# A nanobody against a MafI family immunity protein

A lone cysteine, set in a helix among aromatic and acidic side chains, marked the binding site on a MafI family immunity protein from Leeuwenhoekiella. The binder was a nanobody of 118 residues. All structures and changes in binding described here were computed from models, not measured.

Target sequence, possibly one domain of the protein: MFADSLKTKIKELTKEILTDDWKANYSNKNTKSLGIQDAELIISDFLEHREYTCAFEHLEYVISETETQLTGEQAQKMEKLGLSLKMK

Starting nanobody: QVQLQESGGGLVQAGGSLRLSCAASGSINSNNMMGWYRQAPGKEREFVAAIIGDDITRYADSVKGRFTISRDNAKNTVYLQMNSLKPEDTAVYYCAVRFYSEGNKRYWGQGTQVTVSS

Modelled complex:
Amino acid sequence: MFADSLKTKIKELTKEILTDDWKANYSNKNTKSLGIQDAELIISDFLEHREYTCAFEHLEYVISETETQLTGEQAQKMEKLGLSLKMK
Amino acid sequence: QVQLQESGGGLVQAGGSLRLSCAASGSINSNNMMGWYRQAPGKEREFVAAIIGDDITRYADSVKGRFTISRDNAKNTVYLQMNSLKPEDTAVYYCAVRFYSEGNKRYWGQGTQVTVSS
């Protein structure tokens, strides 16, 4: 499997979804869970340890818990990543 | 400053179970990630499992479905229940805690040996 490709895709999609505006909105919405508040740091930590499934699972968790709306393109990227990680 | 002490390692036959414990001393609250890593001879240390906050759990693919991480915040202790053990699980298991809001500071335990005989 092309590990650098998975790391880059997860990292860039995380930045695309968990924007500064996203962070400001959820710090104001009384969502104080460590898993959400520090989501980008947690995902980055998993990526640096080559734990791509864990990083992706955390991104999925954050999107679901915060009901973040994805574009069609973003949703497709999430689905493709999920399929790639299950084939490992 | 935080100090971690693992216990519960030992020798077990393949298919058996062990429960590891890691007691943390010092100022620990639920704003952390606690987890387990392992290192077999001649291999790099690899991630095993983590619990983030109270109940968010993550597992390496190689242990998913066999290992369960949990914590007792009142005792500042994290546990790793290891079922269906395989010889490939043989390693020194290290407990770690990480504080993301404090410069990503990570503390390691001394390690506990787990040996799985075939």
């Amino acid at each position: 499997m092309f590990a650098d490709s998975l790391k880059t895709k997860i990292k860039e999609l995380t930045k695309e979804i968990l924007t500064d505006d996203w962070k400001a909105n959820y710090s104001n919405k009384n969502t104080k869970s460590l898993g959400i508040q520090d989501a980008e740091l947690i995902i980055s930590d998993f990526l640096e340890h080559r734990e791509y499934t864990c990083a992706f699972e955390h991104l999925e968790y954050v999107i679901s818990e915060t009901e973040t709306q994805l574009t069609g393109e973003q949703a497709q990227k999430m689905e493709k990543l999920g399929l790639s990680l299950k084939m490992k | 400053q935080v100090q971690l002490q693992e216990s519960g390692g030992g020798l077990v036959q393949a298919g058996g179970s062990l429960r590891l414990s890691c007691a943390a001393s010092g100022s620990i609250n639920s704003n952390n990630m606690m987890g387990w890593y392992r290192q077999a001879p001649g291999k790099e240390r690899e991630f095993v499992a983590a619990i983030i906050g109270d109940d968010i759990t993550r597992y390496a693919d190689s242990v998913k479905g066999r290992f369960t991480i949990s914590r007792d915040n009142a005792k500042n202790t994290v546990y790793l229940q290891m079922n269906s053990l395989k010889p490939e699980d043989t390693a020194v298991y290290y407990c770690a805690v990480r504080f993301y809001s404090e410069g990503n500071k990570r503390y390691w335990g001394q390690g506990t040996q787990v040996t799985v005989s075939s």

Residues are numbered sequentially along each chain, not by an antibody convention. Every substitution was made in the binder, and each mutant was built on the running best.

At the start, the binder's CDR2 loop laid Ile52, Ile56 and Arg58 across a target surface that included Leu34, Phe46, Cys54, His58 and Tyr61. Its CDR3 loop gathered Arg98, Tyr100 and Arg106 around target Asp45. From the framework, Phe47 lay against target Phe46, Asp61 hydrogen-bonded to target Thr53, and Lys64 formed a salt bridge with target Glu57.

## The loops over the target's helices

According to the prediction, N32D+R58E bound worse than the running best, the starting design. Binder Arg58 had rested against target Phe46, Cys54, Glu57 and His58, hydrogen-bonding to the histidine, while Asn32 in CDR1 only grazed target Leu34. The mutant had no reliable pose. A glutamate beside target Glu57 may have been repelled, although both substitutions added negative charge near an acidic site.

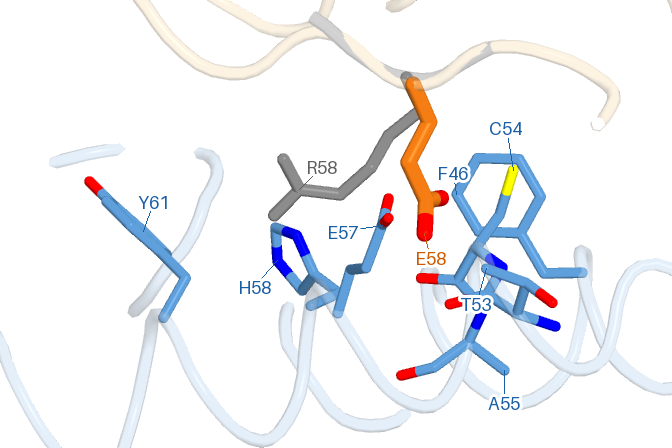
R58E overlaid on the earlier pose near target Phe46, Cys54, Glu57 and His58, with the old side chain gray, the new one orange and target residues blue. Only one of the repeated predictions is pictured each time, with dashes for its possible hydrogen bonds; the text follows the consensus of the predictions, so the two can differ.

The predicted change in binding for I56Y+Y100K was a decrease. Binder Ile56 had fitted against target His58 and Tyr61. Tyr100 had covered target Asp38, Leu41, Ile42 and Asp45, with a hydrogen bond to Asp45. One position gained bulk while the other lost its ring, and no dependable complex emerged to show which mattered.

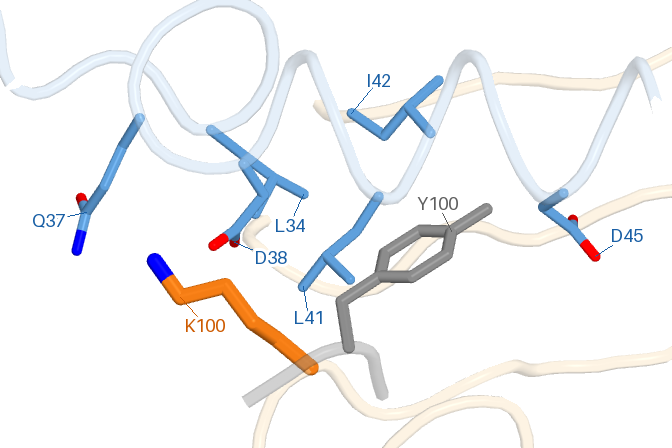
Y100K overlaid on the earlier pose, beside target Asp38, Leu41, Ile42 and Asp45.

The binder with I56Y+R58S was predicted to underperform the running best. Its placement was uncertain. Serine was probably too short to span the surface from target Phe46 to His58 as arginine had, though the tyrosine at binder position 56 was equally suspect.

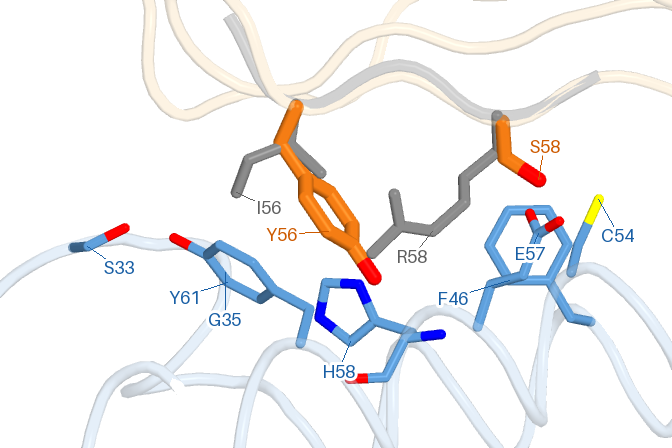
I56Y+R58S overlaid on the earlier pose, near target Phe46, Glu57, His58 and Tyr61.

The Y100R+R106G mutant was expected to bind more weakly than the running best. Binder Arg106 had formed a salt bridge with target Asp45 and a hydrogen bond with target His49, and a glycine has no side chain for either. With Tyr100 also replaced, Asp45 was deprived of much of its original support, which may explain why no pose could be trusted.

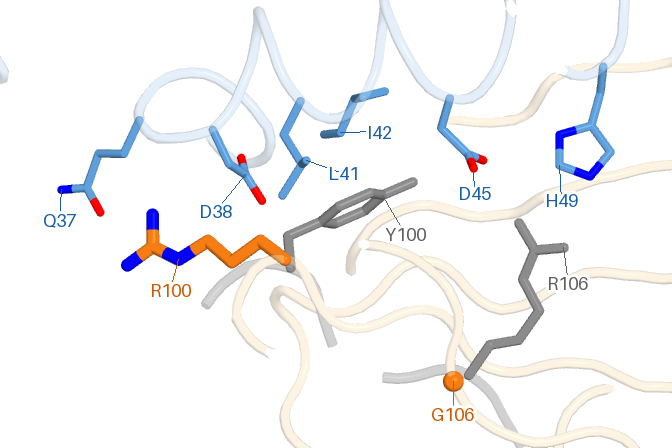
Y100R+R106G with target Asp38, Ile42, Asp45 and His49.

With I56F+R58I, predicted binding suffered severely. Both CDR2 residues that had met target His58 were replaced, and the complex was left undefined. Isoleucine offered a nonpolar surface at binder position 58, but lacked arginine's reach and its ability to donate hydrogen bonds.

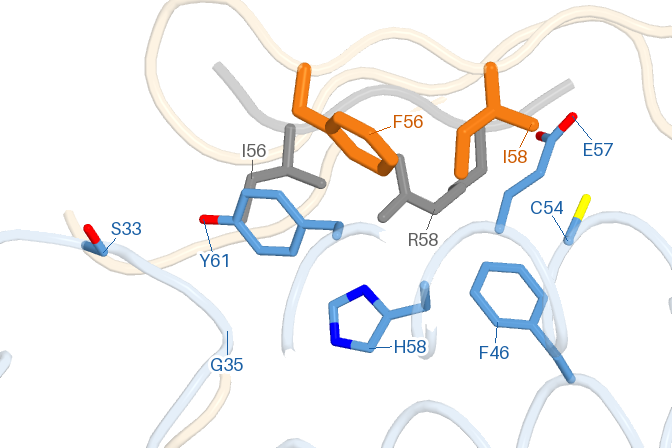
I56F+R58I near target Phe46, Cys54, His58 and Tyr61.

The model put S30T+R58W far below the running best, and could not place it with confidence. Binder Ser30 in CDR1 had made no lasting contact, so suspicion fell mainly on position 58. A broad, rigid tryptophan may have been unable to follow the path of the flexible arginine between target Phe46 and His58.

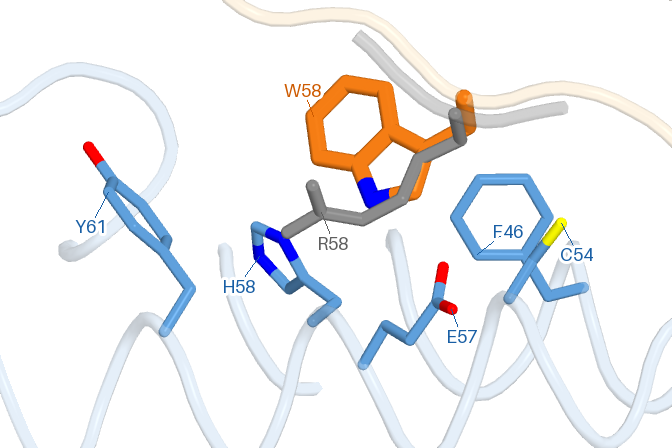
R58W among target Phe46, Cys54, Glu57 and His58.

For I56F+E102D, the computed change in binding was a decrease, with no settled pose. Binder Glu102 in CDR3 had no regular partner on the target, and aspartate preserved its charge. The likelier cause was therefore position 56, where a ring may have fitted less well than isoleucine beside target His58 and Tyr61.

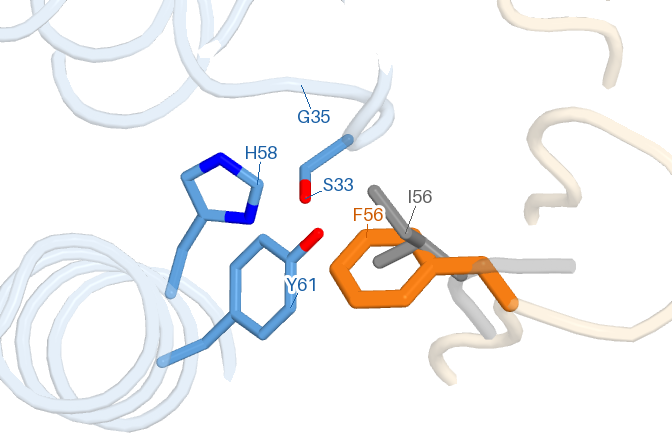
I56F beside target His58 and Tyr61.

## The rim near target Cys54

The binder with N31M+Y59M was predicted to match the running best roughly, and was not kept. Each methionine made only the glancing contact of its predecessor, position 31 in CDR1 with target Leu34 and position 59 in CDR2 with target Cys54. Elsewhere, binder Asn32 gained a hydrogen bond to target Asp38 while Ile52 lost its hold on target Leu34, changes that perhaps offset each other.

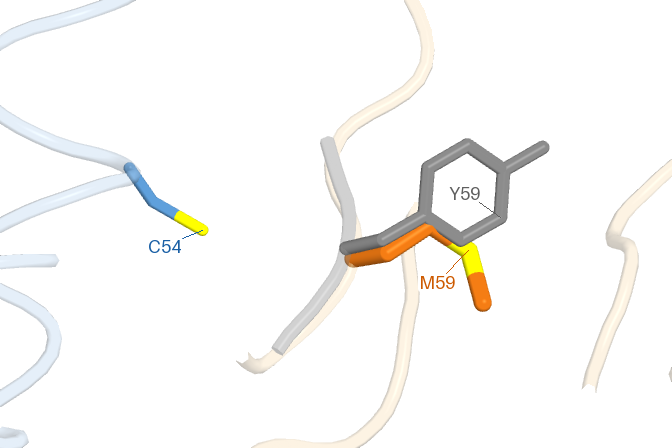
Y59M beside target Cys54.

The Y59I+K105I mutant was expected to bind more strongly, and it became the running best. Binder Ile59 merely brushed target Cys54, as tyrosine had, and position 105 in CDR3 had no consistent contact before or after. Binder Asp61 gained a salt bridge with target Lys88, while Phe47 no longer rested on target Cys54. The substituted residues' own contacts did not explain the gain, and neither could be credited alone.

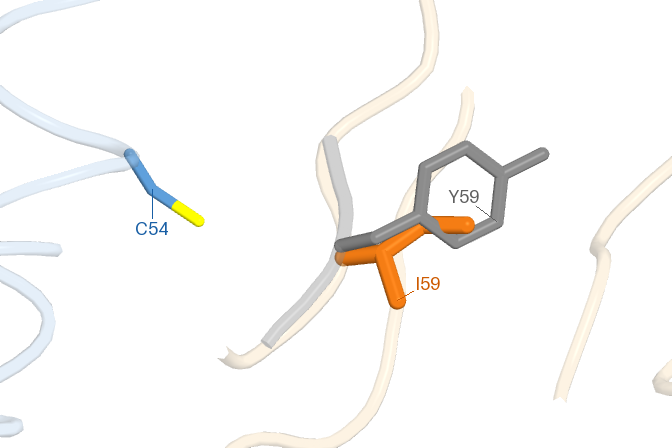
Y59I beside target Cys54.

## CDR2 and the binder's arginines

With I56W+R98K, predicted binding fell sharply. In the running best, binder Ile56 leaned on target Tyr61, and Arg98 formed a salt bridge with target Asp45. Lysine kept the positive charge, whereas tryptophan added considerable bulk. The mutant had no credible pose, consistent with the earlier rings at position 56, though the lysine could have contributed.

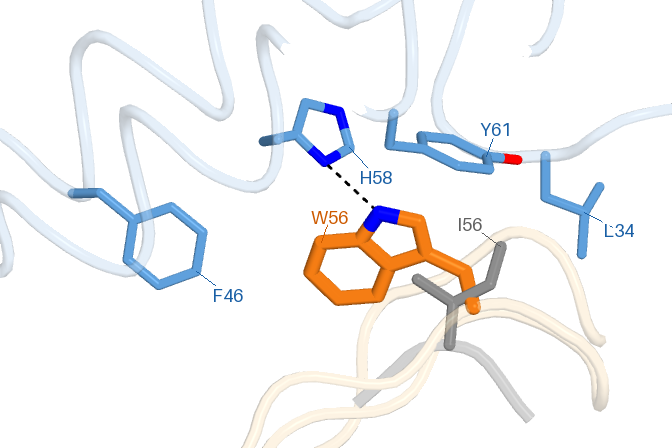
I56W near target Leu34, His58 and Tyr61.

According to the prediction, R58T+R106Q bound far worse than the running best. Threonine lacked the length to reproduce binder Arg58's contacts from target Phe46 to His58, and neutral glutamine could not preserve Arg106's salt bridge with target Asp45. Either loss might account for the unresolved complex.

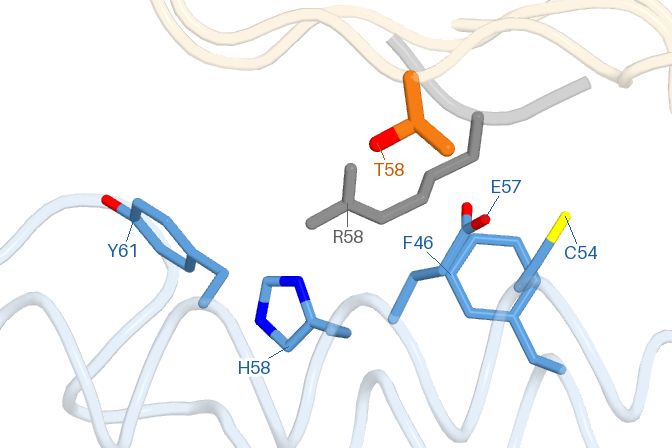
R58T near target Phe46, Cys54, Glu57 and His58.

The predicted change for R58K+R106Y was a large decrease, and the pose was again doubtful. Lysine retained a long, positive side chain at binder position 58, but not the flat guanidinium group that suits aromatic neighbours such as target Phe46 and His58. Since tyrosine also removed the charge facing target Asp45, the result could not be blamed on lysine alone.

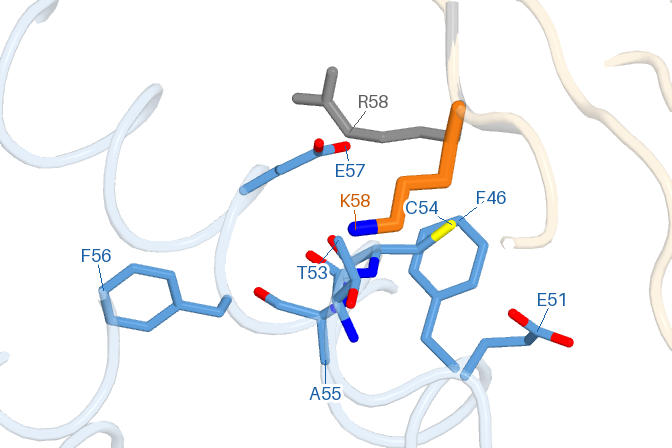
R58K overlaid on the earlier pose, near target Phe46, Cys54 and Glu57.

The binder with I52K+I56L was predicted to fall far short of the running best. Binder Ile52 by then only skimmed target Leu34, Gly35 and His58, but lysine brought a charge to that partly nonpolar patch. Leucine changed the branching of the side chain against target Tyr61. Without a trustworthy pose, the two effects could not be separated.

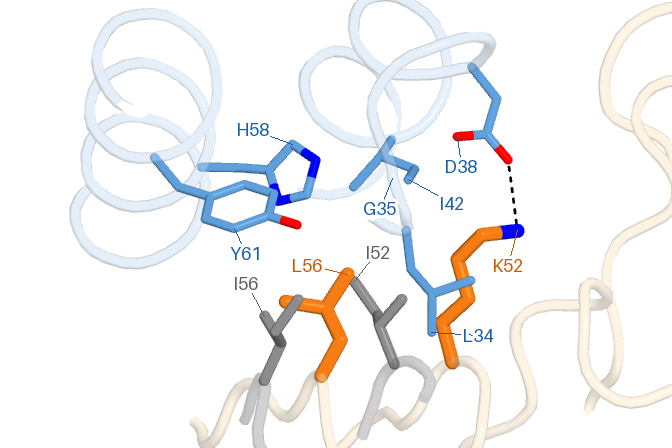
I52K+I56L near target Leu34, Gly35, His58 and Tyr61.

## Around target Asp38 and Phe46

The R98L+Y100R mutant was expected to bind about as well as the running best, which stayed in place. Binder Leu98 gave up arginine's contact and salt bridge with target Asp45. At position 100, tyrosine had lain against target Asp38 and Ile42, whereas arginine left Ile42 and formed a salt bridge with Asp38. Binder Ile56 also gained contact with target Leu34. One ion pair seemed to have compensated for another, and Arg98 was evidently replaceable.

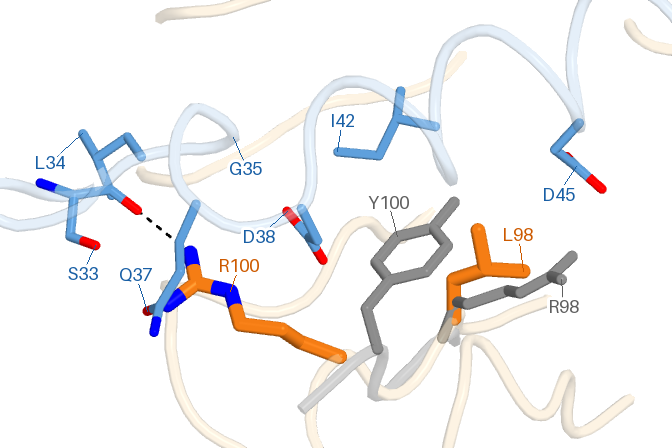
R98L+Y100R near target Asp38, Ile42 and Asp45.

With T57I+R58M, modelled binding suffered badly, and no convincing complex formed. Binder Thr57 in CDR2 had not engaged the target consistently. Methionine resembled the nonpolar stem of Arg58 but lacked its charged, hydrogen-bonding tip, suggesting that a flexible chain alone was not enough beside target Glu57 and His58.

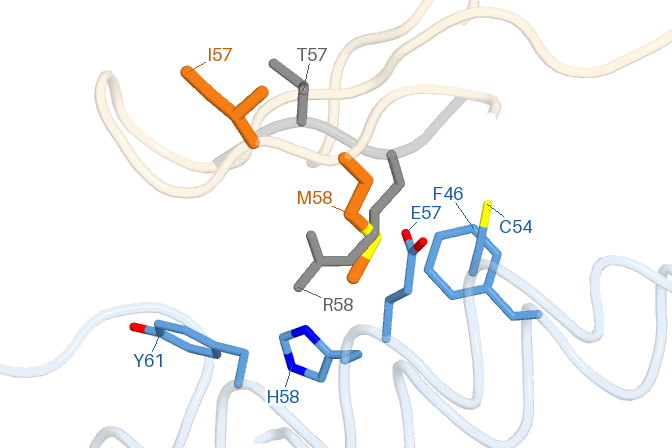
T57I+R58M near target Phe46, Cys54, Glu57 and His58.

By the model's estimate, I59P+Y100W bound worse than the running best. Binder Trp100 extended tyrosine's coverage of target Asp38 and Ile42 to Leu41 and Asp45, and Pro59 still just reached target Cys54. However, framework Tyr37 of the binder lost a hydrogen bond to target Asp45. Proline may have strained the backbone next to Arg58, or tryptophan may have crowded Asp45. In either case, wider coverage did not ensure a gain.

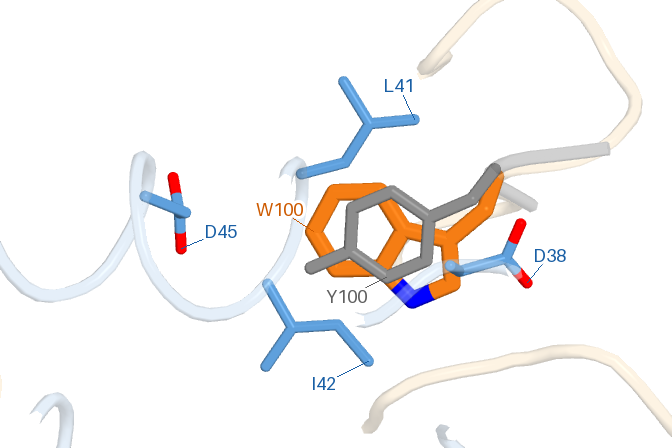
Y100W against target Asp38, Leu41, Ile42 and Asp45.

For Y100S+S101G, the computed change in binding was an increase, and both substitutions were carried forward. Binder Ser100 exchanged the ring's packing for a hydrogen bond to target Asp38. Gly101 bonded to the same aspartate through its backbone, where serine had made only slight contact. Binder Met33 settled against target Ile42, and the salt bridge from binder Asp61 to target Lys88 disappeared. The smaller residues may together have let CDR3 approach Asp38 more closely.

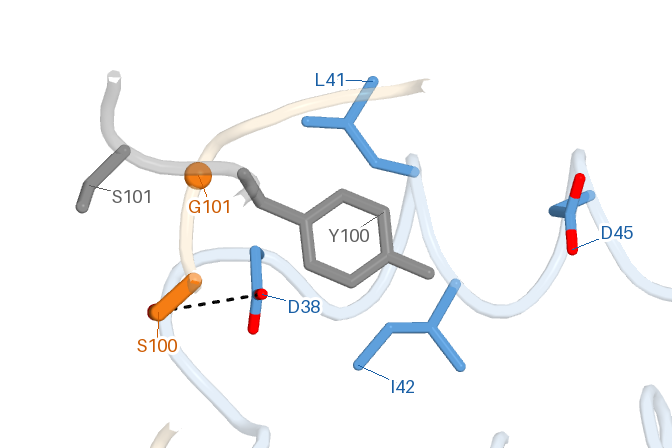
Y100S+S101G near target Asp38, Leu41, Ile42 and Asp45.

The binder with R98T+S100F was predicted to outbind the running best, and replaced it. Binder Arg98, by then paired with target Asp38, gave way to a threonine with no stable contact. Phe100 traded serine's hydrogen bond for packing across target Asp38, Leu41, Ile42 and Asp45. Binder Gly101 lost its backbone bond, and Met33 withdrew from target Ile42. Burial of the nonpolar helix face plausibly outweighed these losses, although the phenylalanine was not tested alone.

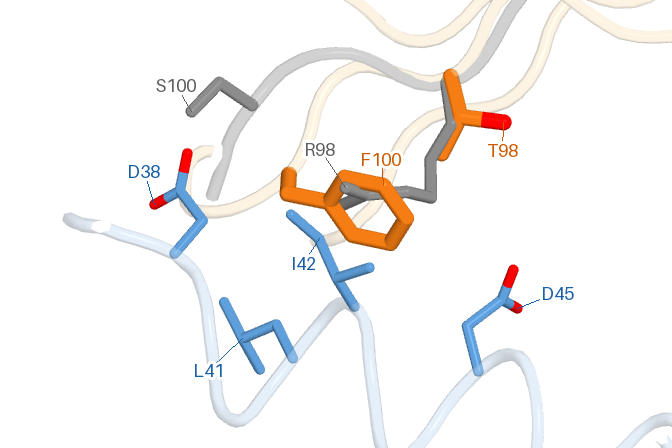
R98T+S100F near target Asp38, Leu41, Ile42 and Asp45, with the old binder overlaid on the new pose.

The M33Y+R58I mutant was expected to bind far more weakly than the running best, and was not kept. Binder Met33 in CDR1 had only lightly touched target Asp45 and Phe46, while Arg58 still held its original contacts. No reliable pose remained. Tyrosine may have crowded the interface, but the result matched every earlier replacement of Arg58.

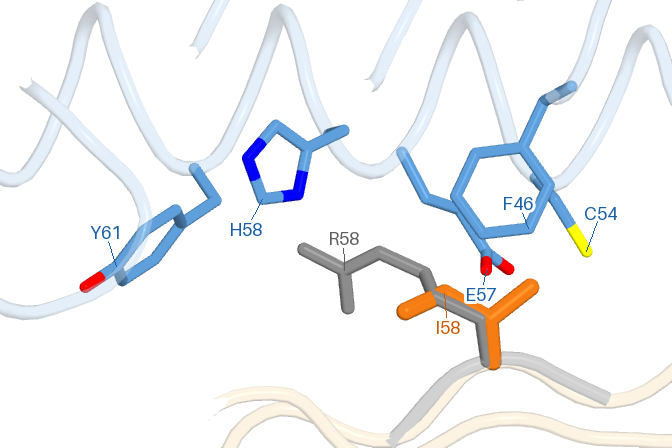
R58I overlaid on the earlier pose, near target Phe46, Cys54, Glu57 and His58.

## The whole interface

The best design overall was the R98T+S100F mutant, which differed from the start by Y59I+R98T+Y100F+S101G+K105I. It was predicted to bind far better than the starting nanobody, with a confidently modelled interface.

Final sequence: QVQLQESGGGLVQAGGSLRLSCAASGSINSNNMMGWYRQAPGKEREFVAAIIGDDITRIADSVKGRFTISRDNAKNTVYLQMNSLKPEDTAVYYCAVTFFGEGNIRYWGQGTQVTVSS

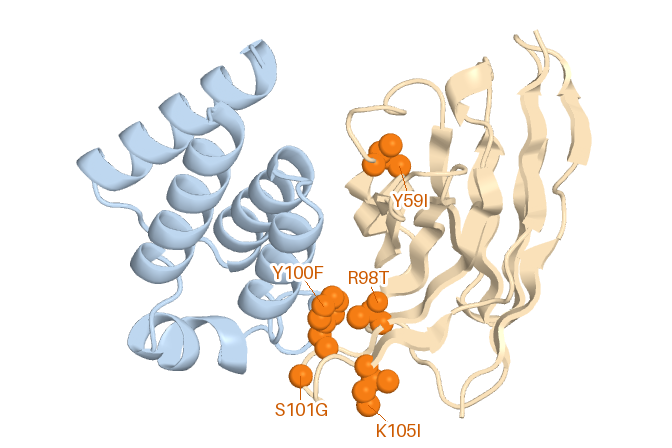
The final complex, with the target pale blue, the binder pale orange and the side chains that differ from the start as orange spheres.

## What the target wanted from a binder

The predictions favored arginine at binder position 58, lying along target Phe46, Cys54 and Glu57 and hydrogen-bonding to His58. They also favored isoleucine at positions 52 and 56, over target Leu34 and Tyr61, and arginine at 106, paired with target Asp45. Every mutant that altered one of these lost predicted binding, although each carried a second substitution. The case was strongest for Arg58 and weakest for Ile52.

Binder position 100 allowed more variety. Serine or arginine could engage target Asp38, but the best prediction placed phenylalanine over target Leu41 and Ile42, with Gly101 alongside and an uncharged residue at 98. The binder's framework completed the interface, with Tyr37 against target His49, Phe47 against target Phe46, His49 and Glu51, Asp61 bonded to target Thr53, and Lys64 paired with target Glu57. None of those framework positions was varied.

The changes to avoid, on these predictions, were any replacement of binder Arg58, aromatic bulk at 56 and loss of the positive charge at 106. Binder positions 59, 98, 100, 101 and 105 offered the most room for change.